Designing a minibinder against a putative 2'-deoxynucleoside 5'-phosphate N-hydrolase 1

The binder covers a mostly helical surface of its target, the putative 2'-deoxynucleoside 5'-phosphate N-hydrolase 1 from Lactobacillales. Neighbouring strands and loops complete the site, which mixes acidic, basic and nonpolar side chains.

Target sequence: MKIYFAAAIRGGREDRQLYQKLISFLKMNKHQQVLTEHIGSSQLISTRESKLSDKEIRDRDIDLLTQADLVIAETSQPSLGVGYELAQAEQQAKPVIILHRPGKSTLSAMINGTDYFKDKVHQYETLEDAKRVLNSELELVAKQIKNASEEK

Starting binder, 68 residues: SPPMSPEELNDLQLELIVDPYVSPDDARRLLELRRRFRRAGPDPGPAALAEMAREARAIARRARRAKQ

A model of the two together, with the target as the first chain:
């Protein structure tokens, strides 16, 4: 299962550590590949990003999203990029899991009001809450992908 | 170099996209390779596939050396 993990790049240090922990958790299952593990940001990846044009970054990220079986978006830190990626996921009919900390921000009406994301938004407060949601939802998505593969 | 299926070449390219040891120049080469690969469609000719595989393997080899 190929996973596109979307999160705010300009989040503070605390958010970057949260994203790293979520990505590490997803990678514990050897059948799961995180296509955007660089969101947790090592210095090497940050230097490489600074040398790419906006078009190169955008085209790469949309290519990765297109290759993904699942989009997981962390929406607690408001981000135009994450909003755009969620719109792309809707347009491509990608399975979506949205993780949101309501104590951090109010989720945009552009997301909450979109029918495609109804029942895909999961509120959480702690990393352990997020892991519990992911365990549950990843099992369902894996079944859906397997069933779709068998029909083709 | 051993023959590589289109699926194996796709998987290698995706691994390289996120590899922190791929240089900025190779990241750009990889994006150009991705464009050619997708344009070729699901069944590229053997010569085109072999050329793209050689390019991807060269990027991977340089990234492995940079990691050491």
């Amino acid at each position: 299962m190929k996973i596109y993990f979307a999160a705010a790049i300009r989040g503070g240090r605390e958010d970057r550590q949260l994203y790293q922990k979520l990505i590490s958790f997803l990678k514990m299952n050897k059948h799961q590949q995180v296509l955007t593990e660089h969101i947790g940001s090592s210095q090497l990846i940050s230097t490489r990003e600074s040398k790419l044009s906006d078009k190169e970054i955008r085209d790469r990220d949309i290519d990765l999203l297109t290759q993904a079986d699942l989009v997981i978006a962390e929406t607690s830190q408001p981000s135009l990029g994450v909003g755009y990626e969620l719109a792309q996921a809707e347009q491509q009919a990608k399975p979506v899991i949205i993780l949101h900390r309501p104590g951090k921000s109010t989720l945009s009406a552009m997301i909450n009001g979109t029918d495609y994301f109804k029942d895909k938004v999961h509120q959480y407060e702690t990393l352990e809450d997020a892991k519990r949601v992911l365990n549950s939802e990843l099992e369902l998505v894996a079944k859906q992908i397997k069933n779709a593969s068998e029909e083709k | 170099s051993p023959p590589m299926s289109p699926e194996e070449l796709n998987d290698l390219q995706l691994e390289l996209i996120v590899d922190p040891y791929v240089s900025p120049d190779d990241a750009r080469r990889l994006l150009e390779l991705r464009r050619r690969f997708r344009r070729a469609g699901p069944d590229p000719g053997p010569a085109a596939l072999a050329e793209m595989a050689r390019e991807a393997r060269a990027i991977a080899r340089r990234a492995r050396r940079a990691k050491q």

All structures and binding effects here are model predictions, and experiments might show something different. Each round mutates the parent sequence, meaning the best design so far, and is ranked against it. Target residues are always marked as such, and all others belong to the binder.

1. What does Val18→Lys do in the binder's first helix? The design ranks far higher and becomes the parent sequence. Valine rests against target Leu35 and Glu37, whereas lysine gives up the leucine and adds a salt bridge to the glutamate. Elsewhere, Glu15 gains a hydrogen bond to target Gln33, and both Pro24 and the Val22 backbone engage target Arg48. Giving an acidic neighbour a positive partner probably explains the gain.

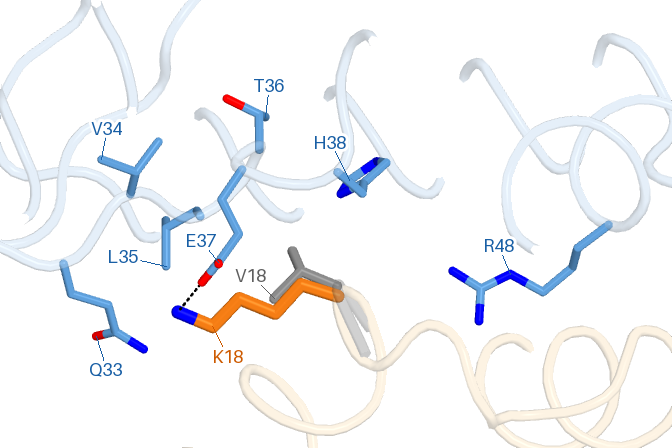
Val18→Lys near target Leu35 and Glu37, with the old side chain gray, the new one orange and target residues blue. In every panel, a dashed line is a polar contact in that particular model; a bond that most other predictions lack is treated as absent in the text.

2. How do Pro24→Asp and Arg38→Asn fare in the second helix? The pair ranks lower and is dropped. Asp24 adds a salt bridge to target Lys51 but lacks proline's contact with target Arg48. Asn38 offers target Asp63 only a hydrogen bond, where arginine supplies packing and a salt bridge. The new charge pair apparently cannot offset the losses, though either mutation could be responsible.

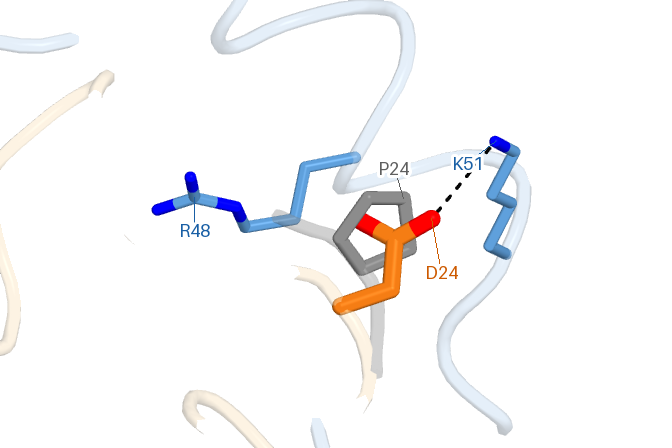
Pro24→Asp beside target Arg48 and Lys51.

3. What follows from Ala27→Tyr with Arg29→Ala, also in the second helix? This design ranks far higher, and both mutations join Lys18 in the parent sequence. Alanine at 27 reaches only target Arg48, while tyrosine lies against target Arg48, Leu52 and Arg60 and hydrogen-bonds to the last. An aromatic ring suits both leucine and the long stems of arginines. Some contacts disappear, including the Ile17 backbone bond to target Arg48. Position 29 has no lasting target contact in either form, so tyrosine is the likelier contributor, although it is not tested alone.

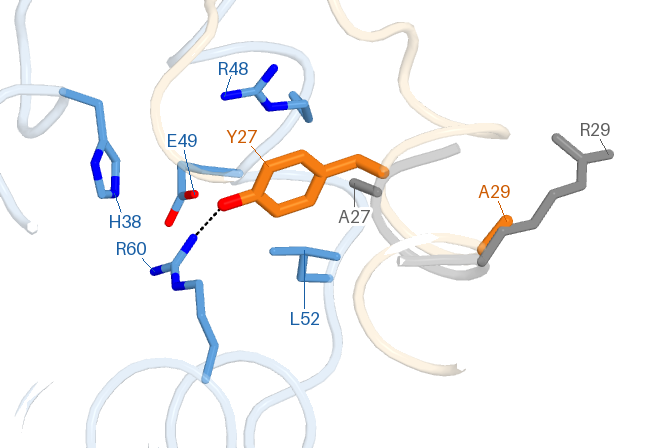
Ala27→Tyr and Arg29→Ala, with target Arg48, Leu52 and Arg60.

4. Where do Leu31→Lys and Arg38→Leu, further along that helix, leave the design? It ranks far lower, so the parent sequence stays. Lys31 trades leucine's packing against target Leu52 and Arg60 for a salt bridge to target Glu56. Leu38 hardly reaches target Asp63, arginine's charged partner. Although Asp11 also gains a salt bridge, to target Lys2, the new pairs seem a poor exchange for the contacts removed.

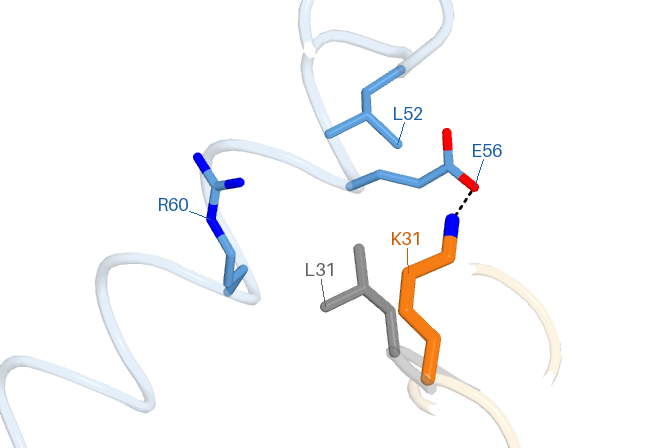
Leu31→Lys among target Leu52, Glu56 and Arg60.

5. What happens with Leu14→Phe in the first helix and Asp19→Ser in the following loop? The variant ranks lower and is set aside. Phenylalanine keeps leucine's contacts with target Leu35 and Gln67 and adds target Lys2 and Leu64. Ser19 preserves the backbone hydrogen bond to target Arg48, but Val22 loses its own. The larger ring or the altered loop may disturb the fit, even as position 14 touches more of the target.

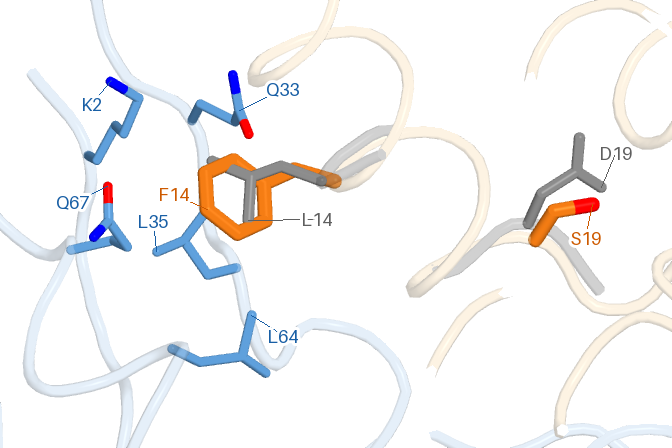
Leu14→Phe and Asp19→Ser, with target Lys2, Leu35, Leu64 and Gln67.

6. How does Lys18→Ile combine with Leu31→Gln? Together they rank lower, and neither is kept. Ile18 contacts target Leu35 in place of target Gln33 and Glu37, forfeiting the salt bridge. Gln31 only grazes target Leu52 and Arg60, against which leucine sits steadily. Both losses plausibly matter, and the first agrees with round 1.

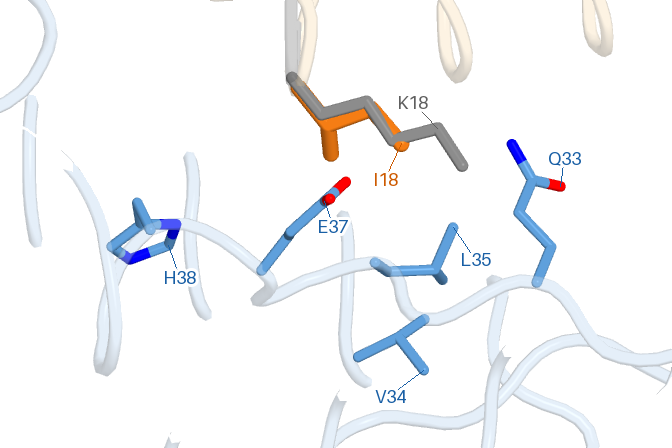
Lys18→Ile near target Gln33, Leu35 and Glu37.

7. Does Asp19→Tyr alone change the ranking? It ranks about the same, and the parent sequence retains aspartate. Both residues hydrogen-bond to target Arg48 through the backbone, which probably explains why this loop position accepts such a different side chain.

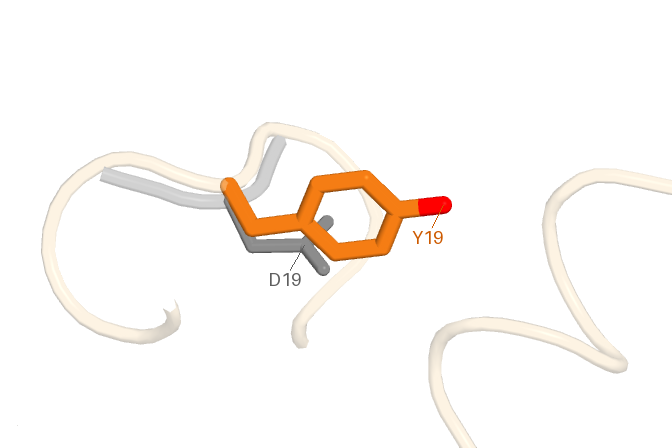
Asp19→Tyr, with no target residue near enough to be drawn.

8. What comes of Val22→Ala in the loop and Arg34→Gln in the second helix? The result ranks far lower and is discarded. Ala22 loses the backbone bond to target Arg48 and scarcely meets that residue. Gln34 touches and hydrogen-bonds to target Asp63, but a neutral amide cannot reproduce arginine's salt bridge. Leu14 also leaves target Gln67. The missing charge is a plausible cause, with the loop change possibly adding to it.

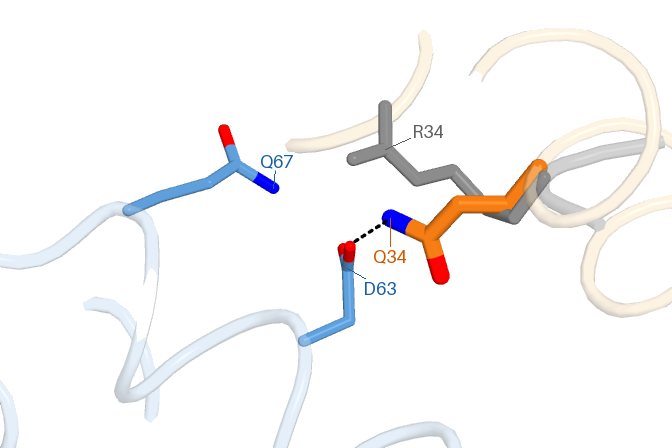
Arg34→Gln beside target Asp63 and Gln67.

9. What is the effect of Leu14→Asp with Ser23→His? These mutations rank far lower and go no further. Asp14 still touches target Leu35 and replaces packing against target Gln67 with a hydrogen bond. In the loop, His23 loses only serine's faint contact with target Arg48. The likelier cost is at 14, where a carboxylate that favors water now sits against a nonpolar side chain.

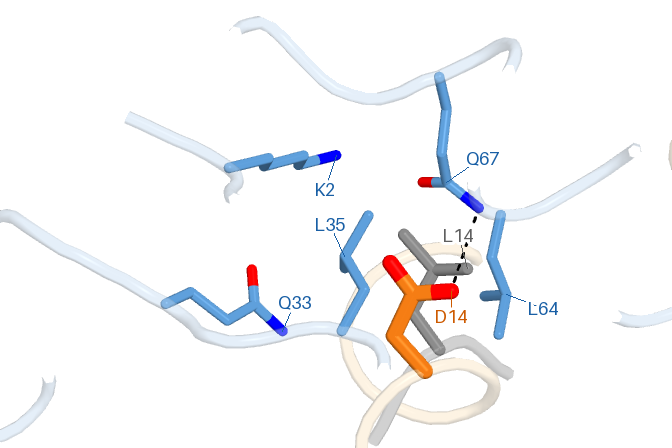
Leu14→Asp near target Leu35, Leu64 and Gln67.

10. How does Leu31→Gln fare alongside Val22→Ile? The design ranks lower, leaving the parent sequence in place. Gln31 again makes only glancing contact with target Leu52, Glu56 and Arg60, and Ile22 loses valine's backbone bond to target Arg48. Agreement with round 6 suggests that glutamine is a poor substitute for leucine here, though each round includes another mutation.

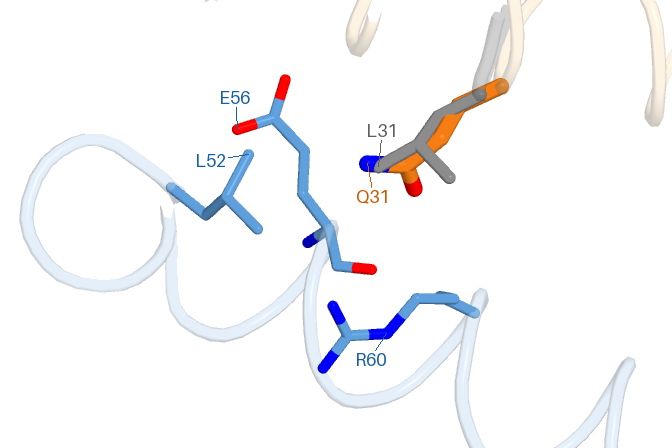
Leu31→Gln with target Leu52, Glu56 and Arg60.

11. What does Arg28→Tyr do by itself in the second helix? It ranks far lower and is rejected. Arginine hydrogen-bonds to the backbone of target Lys51 and forms a salt bridge with target Glu56. The variant cannot be placed reliably on the target, so tyrosine's contacts are unknown. Losing a positive group that serves both partners is a reasonable explanation.

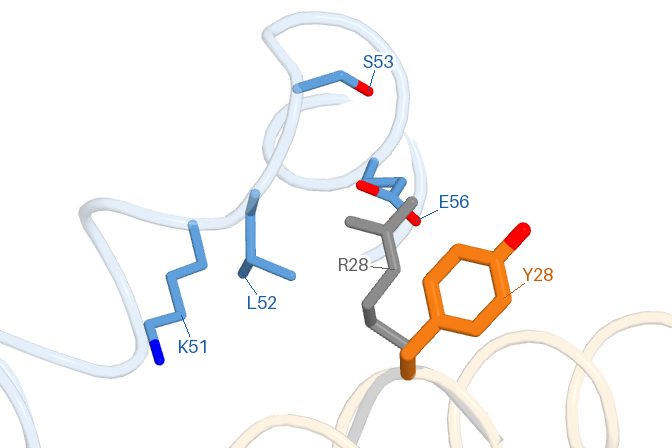
Arg28→Tyr laid onto the parent's pose, near target Lys51 and Glu56.

12. Where does Asp19→Gln with Leu31→Trp rank? It falls far lower, and the parent sequence is unchanged. Tryptophan keeps contact with target Arg60 but exchanges target Leu52 for the acidic target Glu56 and Asp59. Gln19 retains its backbone bond, while Pro20 loses target Ile45 and Val22 loses its bond to target Arg48. Ile17 and Lys18 gain backbone bonds. Given the tolerance at 19 in round 7, the bulky ring may be what rearranges the interface.

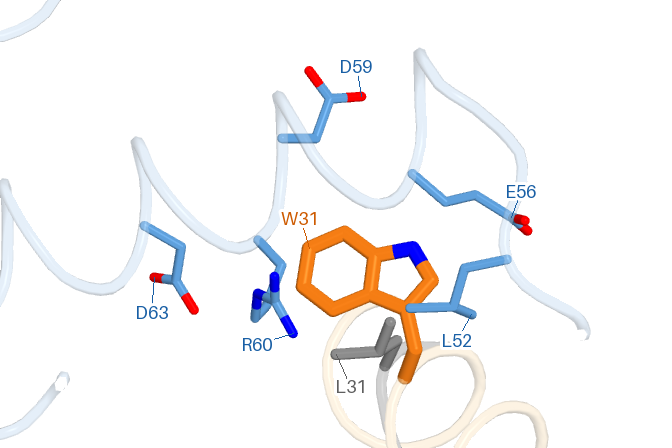
Leu31→Trp among target Leu52, Glu56, Asp59 and Arg60.

13. What happens when Leu14→Glu accompanies Arg34→Glu? The pair ranks far lower and is not carried forward. Its position on the target is too uncertain to assign contacts. In the parent sequence, Leu14 lies against target Leu35 and Gln67, and Arg34 pairs with target Asp63. Glutamates would presumably bring charge into a nonpolar contact at the first site and repulsion at the second.

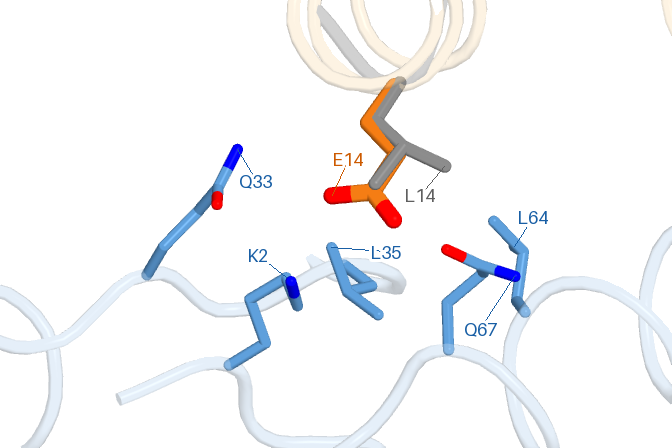
Leu14→Glu superimposed on the parent's pose, near target Leu35, Leu64 and Gln67.

14. How does the loop respond to Asp19→Asn and Pro20→Lys? The variant ranks lower, so both are dropped. Asn19 keeps the backbone bond to target Arg48, and Lys20 touches target Ile45 as proline does, but neighbouring Tyr21 loses target Leu44. The mutated residues' own contacts do not explain the result. Proline's rigidity may help hold the loop in shape.

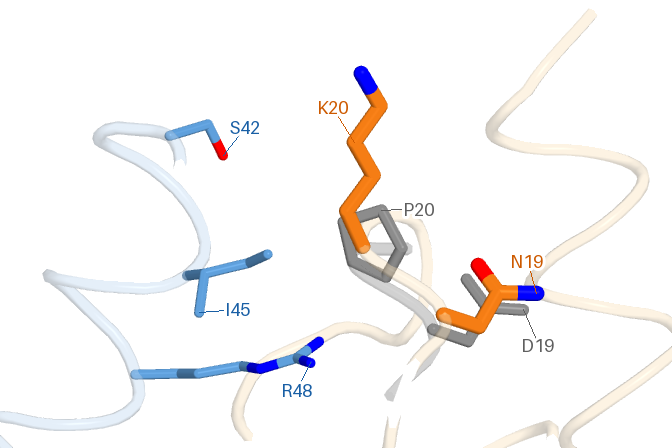
Pro20→Lys and Asp19→Asn beside target Ser42, Ile45 and Arg48.

15. What about Arg34→Phe alone? This mutation ranks far lower, and arginine stays. The ring lies against target Asp63, Leu64 and Gln67, but the salt bridge to the aspartate is gone. Leu14 also loses target Gln67, and Lys18 loses target Gln33. This round isolates position 34 and suggests, in line with the glutamine and glutamate variants, that positive charge matters more there than broad contact.

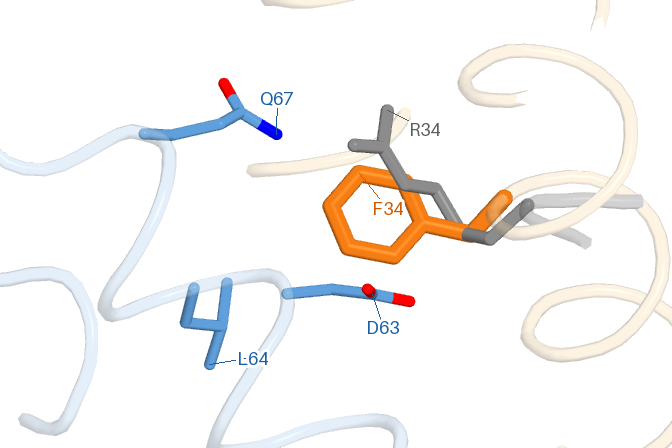
Arg34→Phe with target Asp63, Leu64 and Gln67.

16. How does Pro20→Phe compare with the parent sequence? It ranks lower and is not adopted. Phenylalanine contacts target Leu44 instead of target Ile45, and Tyr21 loses its hold on that leucine. The same Tyr21 contact disappears with lysine at 20 in round 14, supporting the inference that proline positions its neighbour.

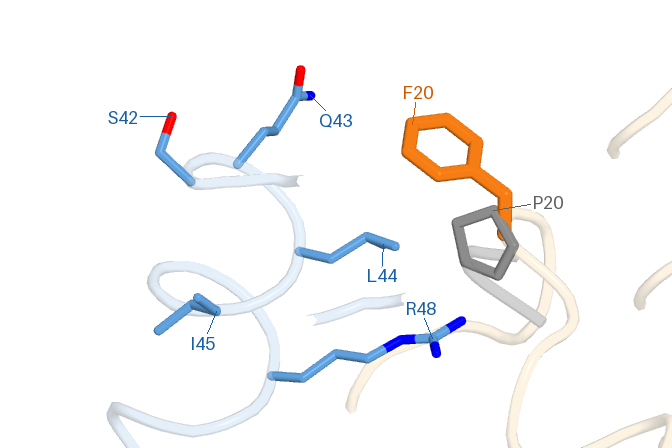
Pro20→Phe near target Leu44 and Ile45.

17. What does Glu15→His do in the first helix? The ranking is essentially level, and glutamate is retained. Glu15 only brushes target Gln33 in the parent sequence, and histidine finds no steady partner. With so little contact either way, this position appears peripheral to the interface.

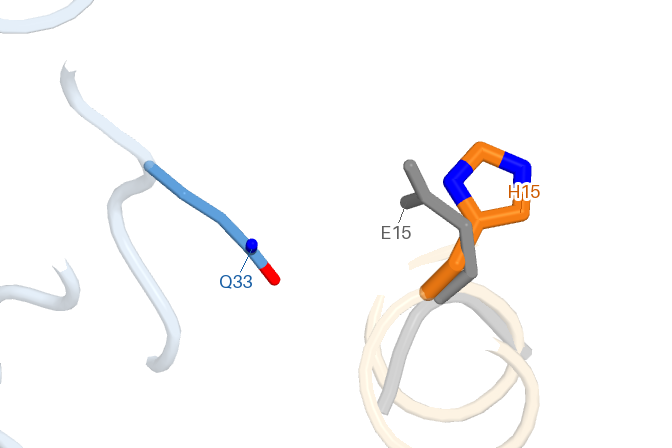
Glu15→His beside target Gln33.

18. How do Leu14→Phe and Leu31→Phe fare together? The design ranks lower, so both leucines remain. Each ring keeps its leucine's partners, with Phe14 adding target Lys2 and Leu64 and Phe31 adding target Glu56. Asp11 gains a salt bridge to target Lys2, while Lys18 loses target Gln33. These mostly added contacts do not account for the decline, though rounds 5 and 12 also suggest that aromatic bulk fits these positions less well.

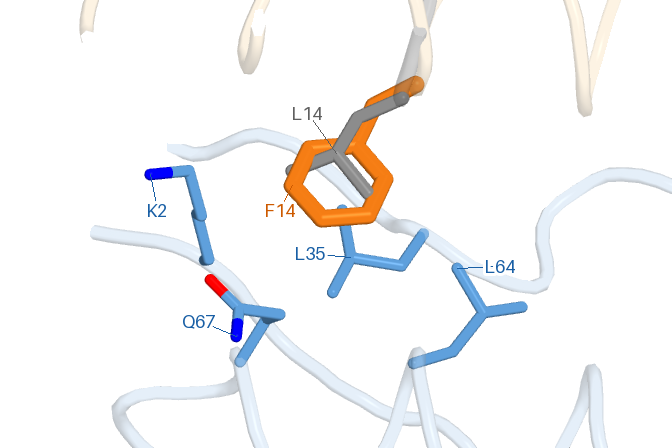
Leu14→Phe among target Lys2, Leu35, Leu64 and Gln67.

19. What results from Arg34→Leu with Arg38→Ala? The combination ranks far lower and is set aside. No dependable arrangement of the complex emerges, so the new contacts cannot be described. Both arginines form salt bridges to target Asp63 in the parent sequence, and removing them probably deprives this end of the second helix of its anchor.

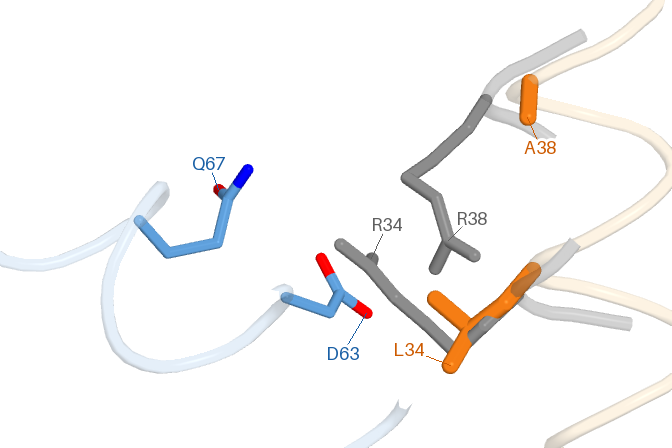
Arg34→Leu and Arg38→Ala overlaid on the parent's pose, with target Asp63 and Gln67.

The best design overall comes from round 3 and carries Val18→Lys, Ala27→Tyr and Arg29→Ala. It ranks far higher than the starting binder, and its interface is predicted with confidence.

Final sequence: SPPMSPEELNDLQLELIKDPYVSPDDYRALLELRRRFRRAGPDPGPAALAEMAREARAIARRARRAKQ

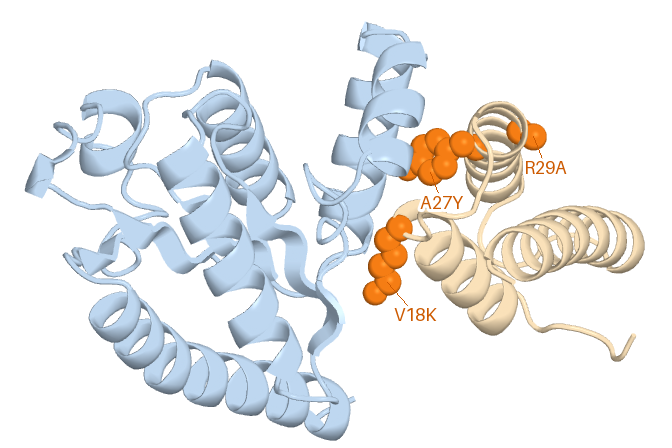
The final complex, with the target pale blue, the binder pale orange and the mutated side chains Lys18, Tyr27 and Ala29 as orange spheres.

The predictions favor a binder that meets this target's acidic residues with long, positive side chains: Lys18 for target Glu37, Arg28 for target Glu56, and Arg34 and Arg38 for target Asp63. Single mutations support the first three positions, while the evidence for Arg38 comes only from paired changes. They also favor tyrosine at 27, introduced together with Ala29, lying across target Arg48, Leu52 and Arg60.

For nonpolar packing, the preferred residue is leucine, both at 14 against target Leu35 and at 31 against target Leu52 and Arg60. The loop does best with Pro20 and Tyr21 against target Ile45 and Leu44, and with the backbones of Asp19 and Val22 bonded to target Arg48. Positions 15 and 19 tolerate the single substitutions tried. The predictions argue against removing the interface's positive charges, replacing Pro20 or Val22, or putting polar, charged or aromatic residues at 14 and 31, although positions 14, 22 and 31 change only alongside another mutation. Extra contacts alone do not ensure better predicted binding to this surface.